The target is V-type proton ATPase subunit G from rosids.

Target sequence: MDSFKGQGGIQMLLTAEQEAQHIVSSARNLKMARLKQAKEEAEKDVALFRSQMEAEYQNKISESSGSSDNTVKRLEEETDKRIKALTKSTSMVSKEIIEMLMKHVTSVKI

Starting binder sequence: SSIKKIEKFMADKKSELKEKVKKPFKKLKELGADPDEVEDMKDEVNEEIDEKFFKLGQEQIKKLEEAKKSS

Here is the predicted structure of the unmutated complex.
């Protein structure tokens, strides 16, 4: 009876340990799947943002307009020239920042 | 003034970019990424934005100032 009862107790402990291991493994797998999905969604959002920034950059590059007049507008023309250069430069810097963001997002560990 | 126009352009573009980079970080936190790690990455990205946009703005303001003096 004690040997048989002791064997039954050991079997119950082994079964409980297996169930506990299964629960922990299942919880870990679910957590990893959710984090993988979050990572993929974040990468998709970053890629969309990059595409929007590229389209905005290309749109601004294709813009051209101006008016001609007297000497006072030479300062306005120079300012517009600097702003056009900045439009180009900020678009390129924004692409660099998006690349940095992509590296960070893809490097996050669960 | 012309400098104010450049400063406003830079401030607007910087703010726009900072807002857009918040979303991926917010999503990572919502879905279980370590909040301290995410905040560190967010700070690093924001510092890079500040540095690069400041350099760009100052460079063009300097060129505008030089152009005004030579006219």
């Amino acid at each position: 009876m004690d040997s048989f009862k002791g064997q039954g107790g050991i079997q119950m402990l082994l079964t409980a340990e297996q169930e506990a291991q299964h629960i922990v493994s299942s919880a870990r797998n679910l957590k990893m799947a959710r984090l993988k999905q979050a990572k993929e969604e974040a990468e998709k959002d970053v890629a969309l943002f990059r595409s929007q920034m590229e389209a905005e950059y290309q749109n601004k590059i294709s813009e051209s307009s101006g008016s001609s007049d007297n000497t006072v507008k030479r300062l306005e023309e120079e300012t517009d020239k600097r702003i056009k250069a900045l439009t180009k430069s900020t678009s390129m810097v924004s692409k660099e920042i998006i690349e940095m963001l992509m590296k960070h997002v893809t490097s996050v560990k669960i | 003034s012309s400098i104010k126009k450049i400063e406003k352009f830079m401030a607007d573009k910087k703010s726009e970019l900072k807002e857009k980079v918040k979303k991926p970080f917010k999503k990572l936190k919502e879905l279980g990424a370590d909040p301290d790690e995410v905040e560190d990455m967010k700070d690093e990205v924001n510092e890079e934005i500040d540095e690069k946009f400041f350099k760009l703005g100052q460079e063009q303001i300097k060129k505008l100032e030089e152009a005004k003096k030579s006219s």

All structures and binding effects described here are computed predictions, not measurements.

Trial 1 introduces Met10→Trp/Ala33→Met into the starting binder, and predicted affinity decreases sharply. Originally, Met10 in the first helix rests against target Leu86 and Thr90, while Ala33 in the loop grazes target Val108. The variant cannot be placed reliably on the target. A bulky indole may not fit between the helices at position 10, but the two mutations are not tested separately.

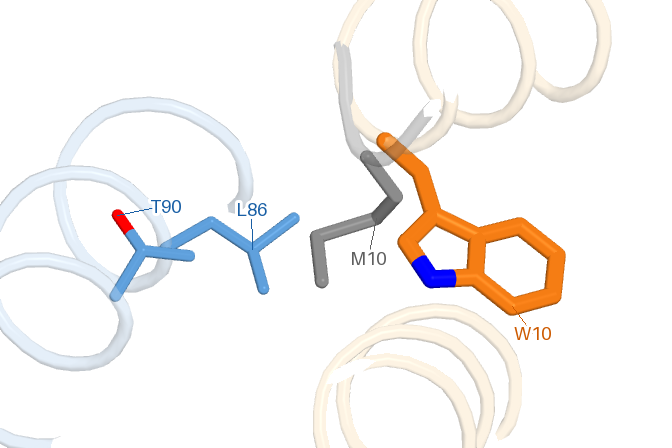
Met10→Trp near target Leu86 and Thr90, with the variant laid onto the earlier pose (old side chain gray, new one orange, target residues blue). Each close-up shows one of several predicted models, with close polar atoms joined by dashes; a bond that most other predictions lack is treated as absent in the text.

Trial 2, Ile49→Pro/Leu56→Met, is predicted to be very harmful. Both positions lie in the binder's second helix, where Ile49 contacts target Ile97 and Leu56 covers target Ser89, Thr90 and Val93. No dependable complex emerges. Proline is the likelier cause, since it lacks the backbone NH that a helical hydrogen bond requires.

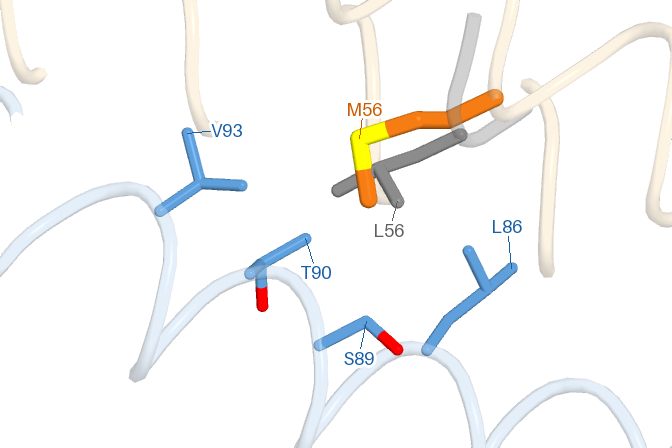
Leu56→Met beside target Leu86, Ser89, Thr90 and Val93, with the variant overlaid on the earlier pose.

With Lys5→Leu/Lys23→Gly/Ala33→Gly in trial 3, predicted affinity decreases. Binder Lys5 forms a salt bridge with target Asp80 and leans on Ile83, whereas leucine only brushes Thr79 and Ile83. The glycines give up faint contacts with target Asp45 and Val108. Losing the salt bridge is a plausible cause, although glycine at position 23 could also loosen the first helix.

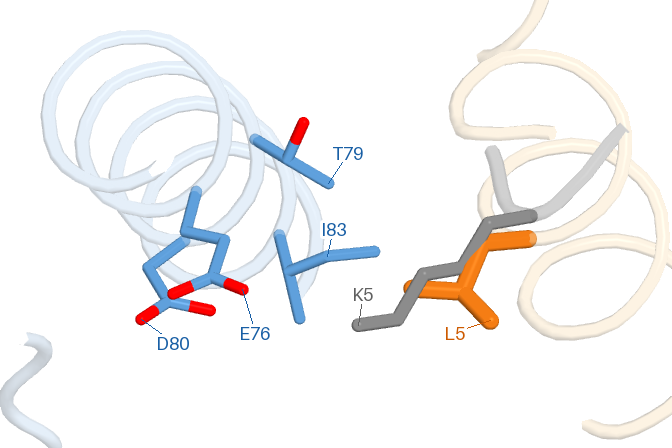
Lys5→Leu with target Glu76, Thr79, Asp80 and Ile83.

Trial 4 tests Lys5→Arg/Lys20→Phe, which is predicted to be helpful. Binder Arg5 keeps the salt bridge to target Asp80 and adds one to Glu76, as its broad guanidinium group allows. Binder Lys20 contacts only target Phe49, while Phe20 also reaches Asp45, Val46 and Ile98, placing a ring against a largely nonpolar patch. Either mutation could supply the gain, and both enter the baseline.

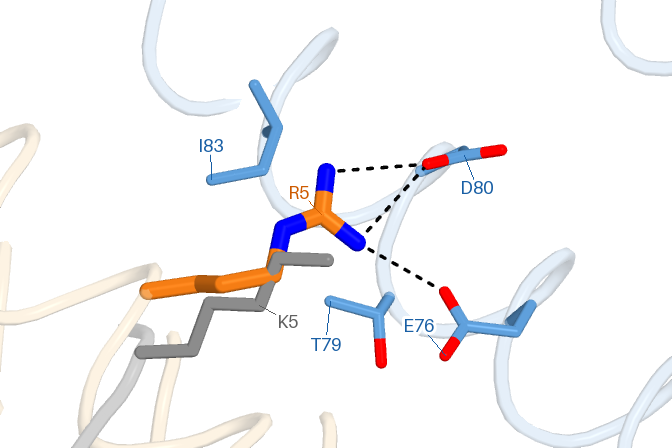
Lys5→Arg with target Glu76, Thr79, Asp80 and Ile83.

Predicted affinity decreases in trial 5, with Leu17→Phe. In the binder's first helix, Leu17 sits against target Phe49, Ser94 and Ile97, and phenylalanine no longer reaches Ile97. Binder Met10, Glu16 and Phe20 also lose their contacts with target Thr90, Phe49 and Ile98, respectively. The rigid ring seems to fit poorly enough to displace its neighbors.

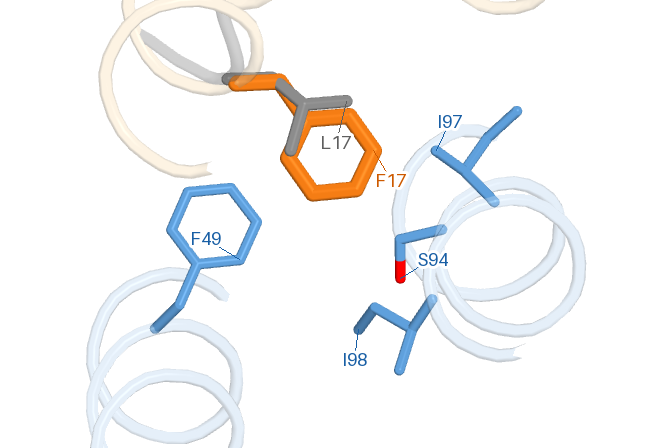
Leu17→Phe among target Phe49, Ser94, Ile97 and Ile98.

In trial 6, Leu17→Gly causes a large decrease in predicted affinity. Glycine makes no lasting contact with the target. Binder Phe53 picks up target Ile97, but binder Pro24, Glu44 and Glu48 lose target Ala42, Met100 and Ile97, respectively. Together with trial 5, this suggests that the site needs filling by a side chain of about leucine's size and shape.

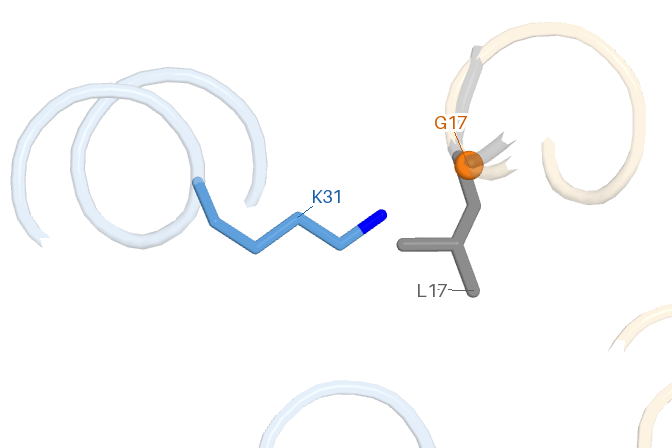
Leu17→Gly with target Lys31, the old binder being laid onto the new pose.

Val45→Ile/Lys52→Glu, in trial 7, is predicted to be harmless but brings no gain, so the baseline stays. In the binder's second helix, the larger Ile45 extends valine's contact with target Met100 to Leu101 and His104. Binder Glu52 still touches target Val93 but cannot keep lysine's salt bridge with Glu96. The effects may cancel, or both may be small.

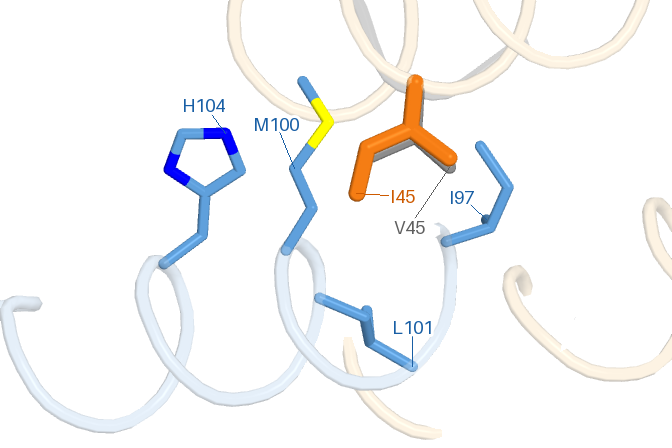
Val45→Ile facing target Ile97, Met100, Leu101 and His104.

Trial 8 combines Ile6→Thr/Val45→Ile and is predicted to be harmful. Binder Ile45 makes the same contacts as in trial 7. Binder Ile6 lies against target Arg82 and Leu86, and the smaller, more polar threonine retains only Leu86. Binder Lys13 and Lys52 gain contacts, but the hydrogen bond from binder Ser2 to target Thr79 disappears, as does the contact of binder Ala67 with target Glu78. Thr6 may unsettle this end of the interface, though it is not tested alone.

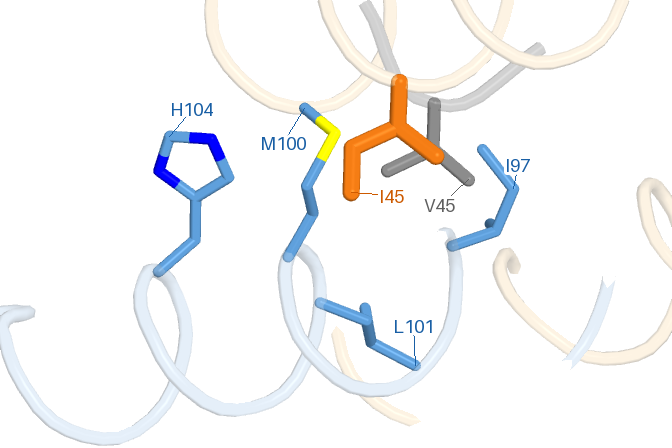
Val45→Ile with target Ile97, Met100, Leu101 and His104.

For Leu17→Tyr/Leu28→Gln/Lys52→Asn in trial 9, predicted affinity decreases steeply. The mutations replace binder Leu17 at target Phe49, Ser94 and Ile97, binder Leu28 at target Val105 and Val108, and binder Lys52 at target Val93 and Glu96. The variant's position on the target is too uncertain to assign new contacts. Tyrosine is a reasonable suspect, because the similar phenylalanine is already unfavorable at position 17.

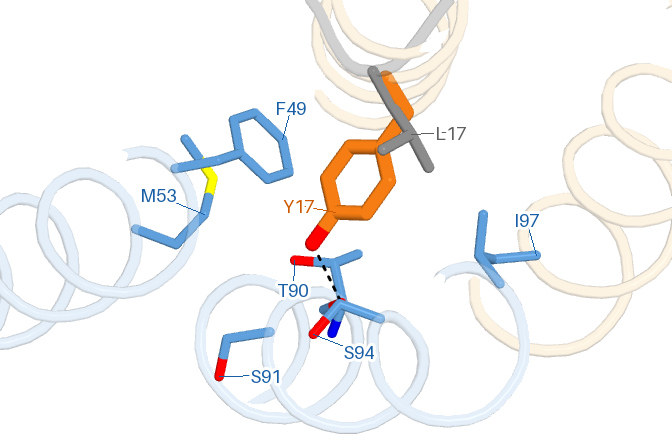
Leu17→Tyr with target Phe49, Met53, Thr90, Ser91, Ser94 and Ile97.

Trial 10, Ser2→Asp, leaves predicted affinity essentially unchanged and is not retained. At the start of the binder's first helix, aspartate stays against target Thr79 but lacks serine's hydrogen bond to it. That bond apparently contributes little, which also makes its loss an unlikely explanation for trial 8.

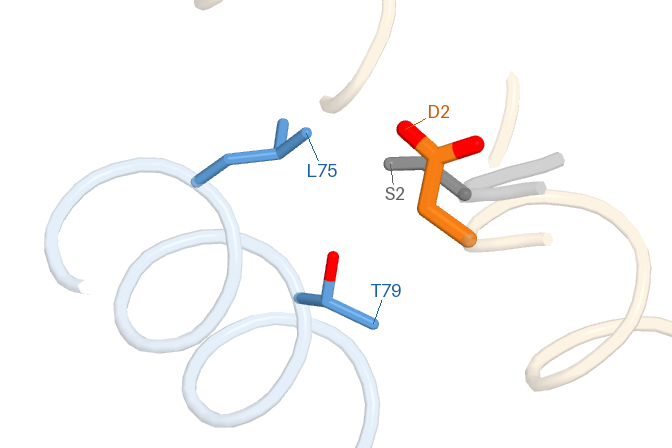
Ser2→Asp next to target Leu75 and Thr79.

Met10→Phe/Leu17→Phe is predicted to be very harmful in trial 11. Rings replace the binder side chains that meet target Leu86 and Thr90 and target Phe49, Ser94 and Ile97, and no trustworthy binding arrangement results. The decrease exceeds that of Leu17→Phe alone, suggesting that bulk at position 10 adds to the problem, in line with trial 1.

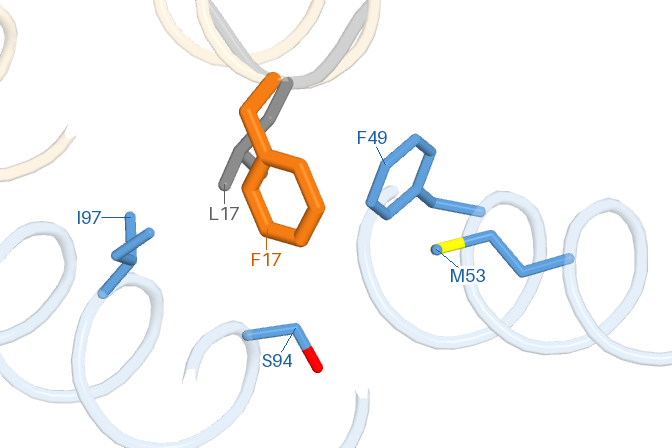
Leu17→Phe with target Phe49, Met53, Ser94 and Ile97.

Trial 12 tests Leu28→Gln alone, which is predicted to be harmless. Binder Gln28 preserves leucine's contacts with target Val105 and Val108 and hydrogen-bonds to the Val105 backbone, where the target helix is ending and carbonyls tend to be free. Binder Glu16 loses target Phe49. With no net gain, the baseline keeps leucine. The result also points away from Gln28 as the main cause in trial 9.

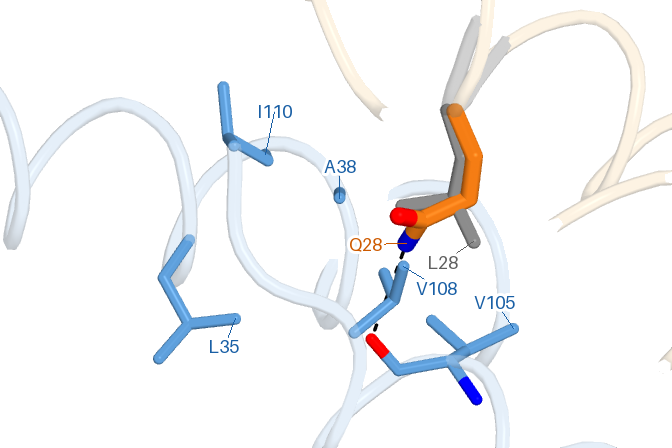
Leu28→Gln with target Leu35, Ala38, Val105, Val108 and Ile110.

In trial 13, Arg5→Lys/Phe9→Ile/Phe20→Ala produces a large decrease in predicted affinity. In the baseline, binder Arg5 pairs with target Glu76 and Asp80, binder Phe9 spans target Ile83, Leu86 and Thr87, and binder Phe20 covers the patch around target Phe49 and Ile98. The variant has no well-defined placement. Since the starting design accommodates Lys5, removing both rings probably matters more, although their shares are unknown.

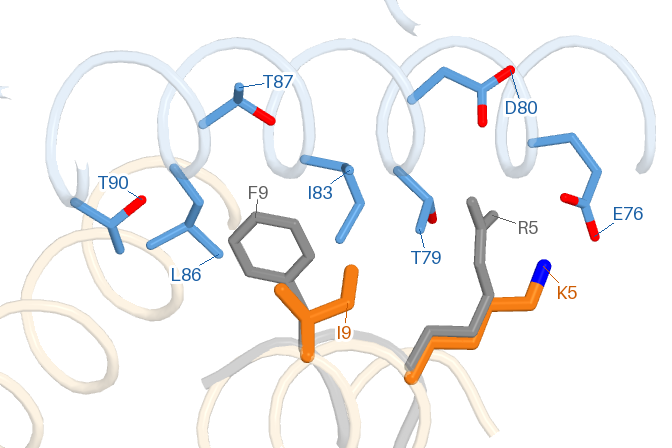
Phe9→Ile and Arg5→Lys near target Glu76, Asp80, Ile83, Leu86 and Thr87, with the variant laid onto the earlier pose.

Predicted affinity increases with Met41→Lys in trial 14. Met41, in the binder's second helix, contacts target His104 and Val108, and lysine keeps only His104. Binder Phe25 and Val45 now also reach His104 and binder Glu37 meets target Val108, while binder Glu44 leaves target Met100. Lysine forms no salt bridge with the target, so the benefit may come from its neighbors settling around the end of the target helix. Lys41 joins the baseline.

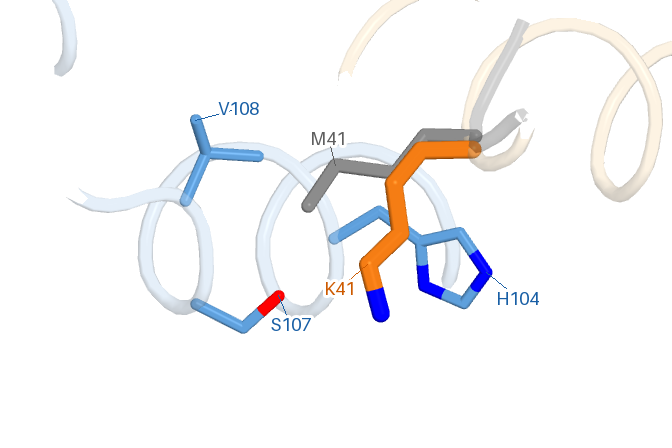
Met41→Lys beside target His104, Ser107 and Val108.

Trial 15, Met10→Gly/Glu48→Ser/Gly57→Thr, is predicted to be helpful. Binder Gly10 only skims target Leu86 and gives up Thr90. Binder Ser48 keeps glutamate's contact with target Met100 but loses Ile97, and binder Thr57 lightly touches target Leu86, where glycine had no stable contact. Binder Ile6 shifts from target Leu86 to Arg82, and binder Lys52 and Lys63 gain target Ile97 and Arg82, respectively. These contacts do not clearly explain the increase. Less bulk at position 10 may let the helices sit closer, and Ser48 removes a charge from a nonpolar surface, but no mutation is isolated. All three are carried forward.

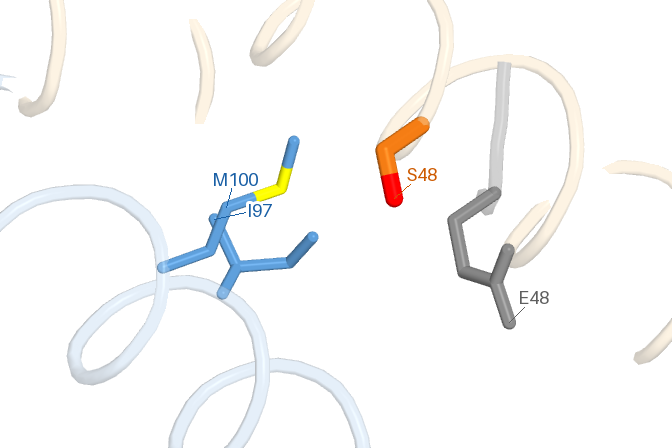
Glu48→Ser facing target Ile97 and Met100.

Glu37→Trp, in trial 16, has no appreciable effect on predicted affinity and is not adopted. Near the start of the binder's second helix, the indole widens glutamate's contact with target Val108 to His104, Ser107 and Lys109, and binder Asp34 forms a backbone hydrogen bond with target Lys109. However, binder Leu28 and Leu31 lose target Ile110, and binder Glu44 loses its hydrogen bond to target His104. The target's tail appears to trade one set of contacts for another.

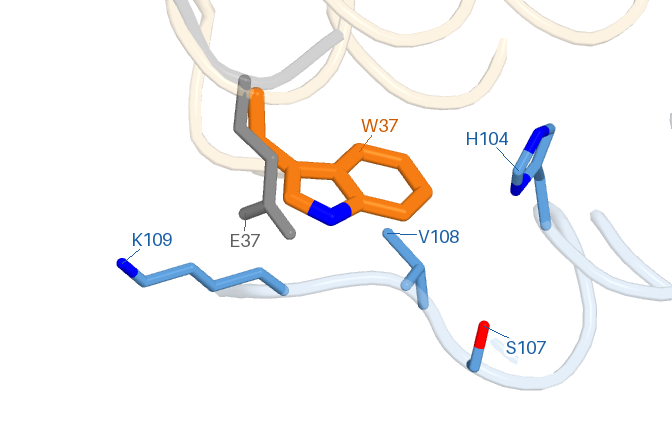
Glu37→Trp with target His104, Ser107, Val108 and Lys109, the old binder being laid onto the new pose.

With Pro24→Leu/Ala67→Gln in trial 17, predicted affinity decreases. Binder Pro24 lies against target Leu101 and Val105, whereas leucine contacts Ala42 and Leu101. Binder Gln67 meets target Glu78 as alanine does. A salt bridge appears between binder Lys27 and target Asp45, but binder Leu28 loses target Val105 and Val108, and binder Phe20 exchanges target Ile98 for Leu101. Proline may give the first helix a bend that suits the target, although an effect of Gln67 cannot be excluded.

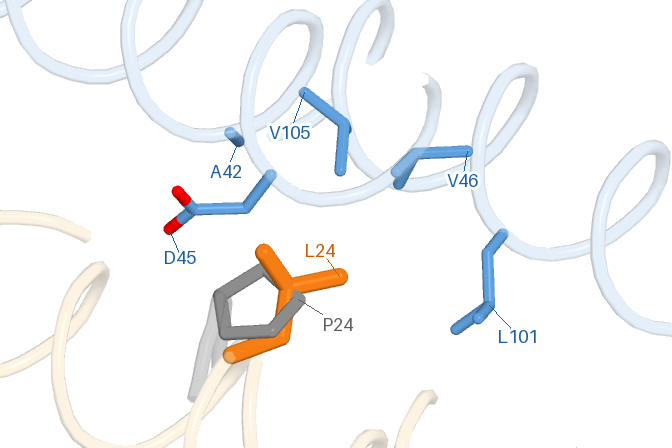
Pro24→Leu with target Ala42, Asp45, Val46, Leu101 and Val105, the old binder being laid onto the new pose.

The best design is the baseline from trial 15, carrying Lys5→Arg/Met10→Gly/Lys20→Phe/Met41→Lys/Glu48→Ser/Gly57→Thr. Its predicted affinity is far above that of the starting binder, and its interface is modelled with confidence.

Final binder sequence: SSIKRIEKFGADKKSELKEFVKKPFKKLKELGADPDEVEDKKDEVNESIDEKFFKLTQEQIKKLEEAKKSS

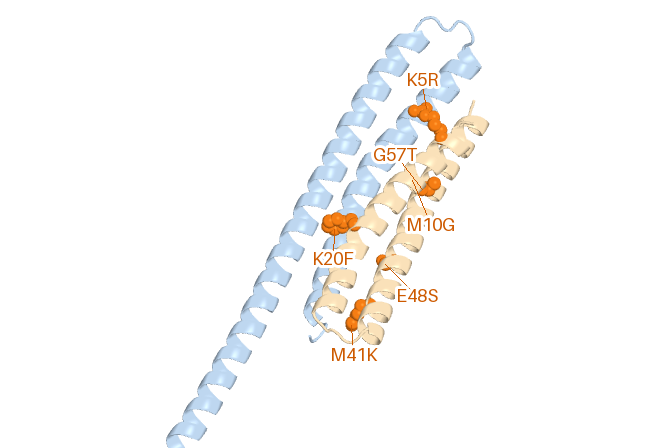
The whole final complex, with the target pale blue, the binder pale orange and side chains that differ from the start as orange spheres.

Overall, the predictions favor two binder helices that follow the largely nonpolar stripe running from target Leu75 to the tail at Ile110. Leucine at binder position 17, against target Ser94 and Ile97, is the best-supported requirement. The favored designs also have aromatic rings at binder positions 9 and 20, facing target Ile83, Leu86 and Thr87 and target Ile98, respectively. Binder Ile49, Phe53 and Leu56 provide nonpolar cover from target Ser89 to Ile97, and binder Val21, Pro24 and Phe25 surround target Leu101. At the edges, the predictions favor a positive residue at binder position 5, opposite target Asp80, and lysine over methionine at binder position 41, beside target His104. Binder positions 2, 28 and 37 tolerate the substitutions tried.

The predictions disfavor aromatic rings or glycine at binder position 17. On the weaker evidence of combined mutations, they also disfavor bulky rings at position 10, threonine at position 6, proline at position 49 and leucine in place of Pro24. Added contacts at one position bring no predicted benefit when they cost neighboring residues their fit.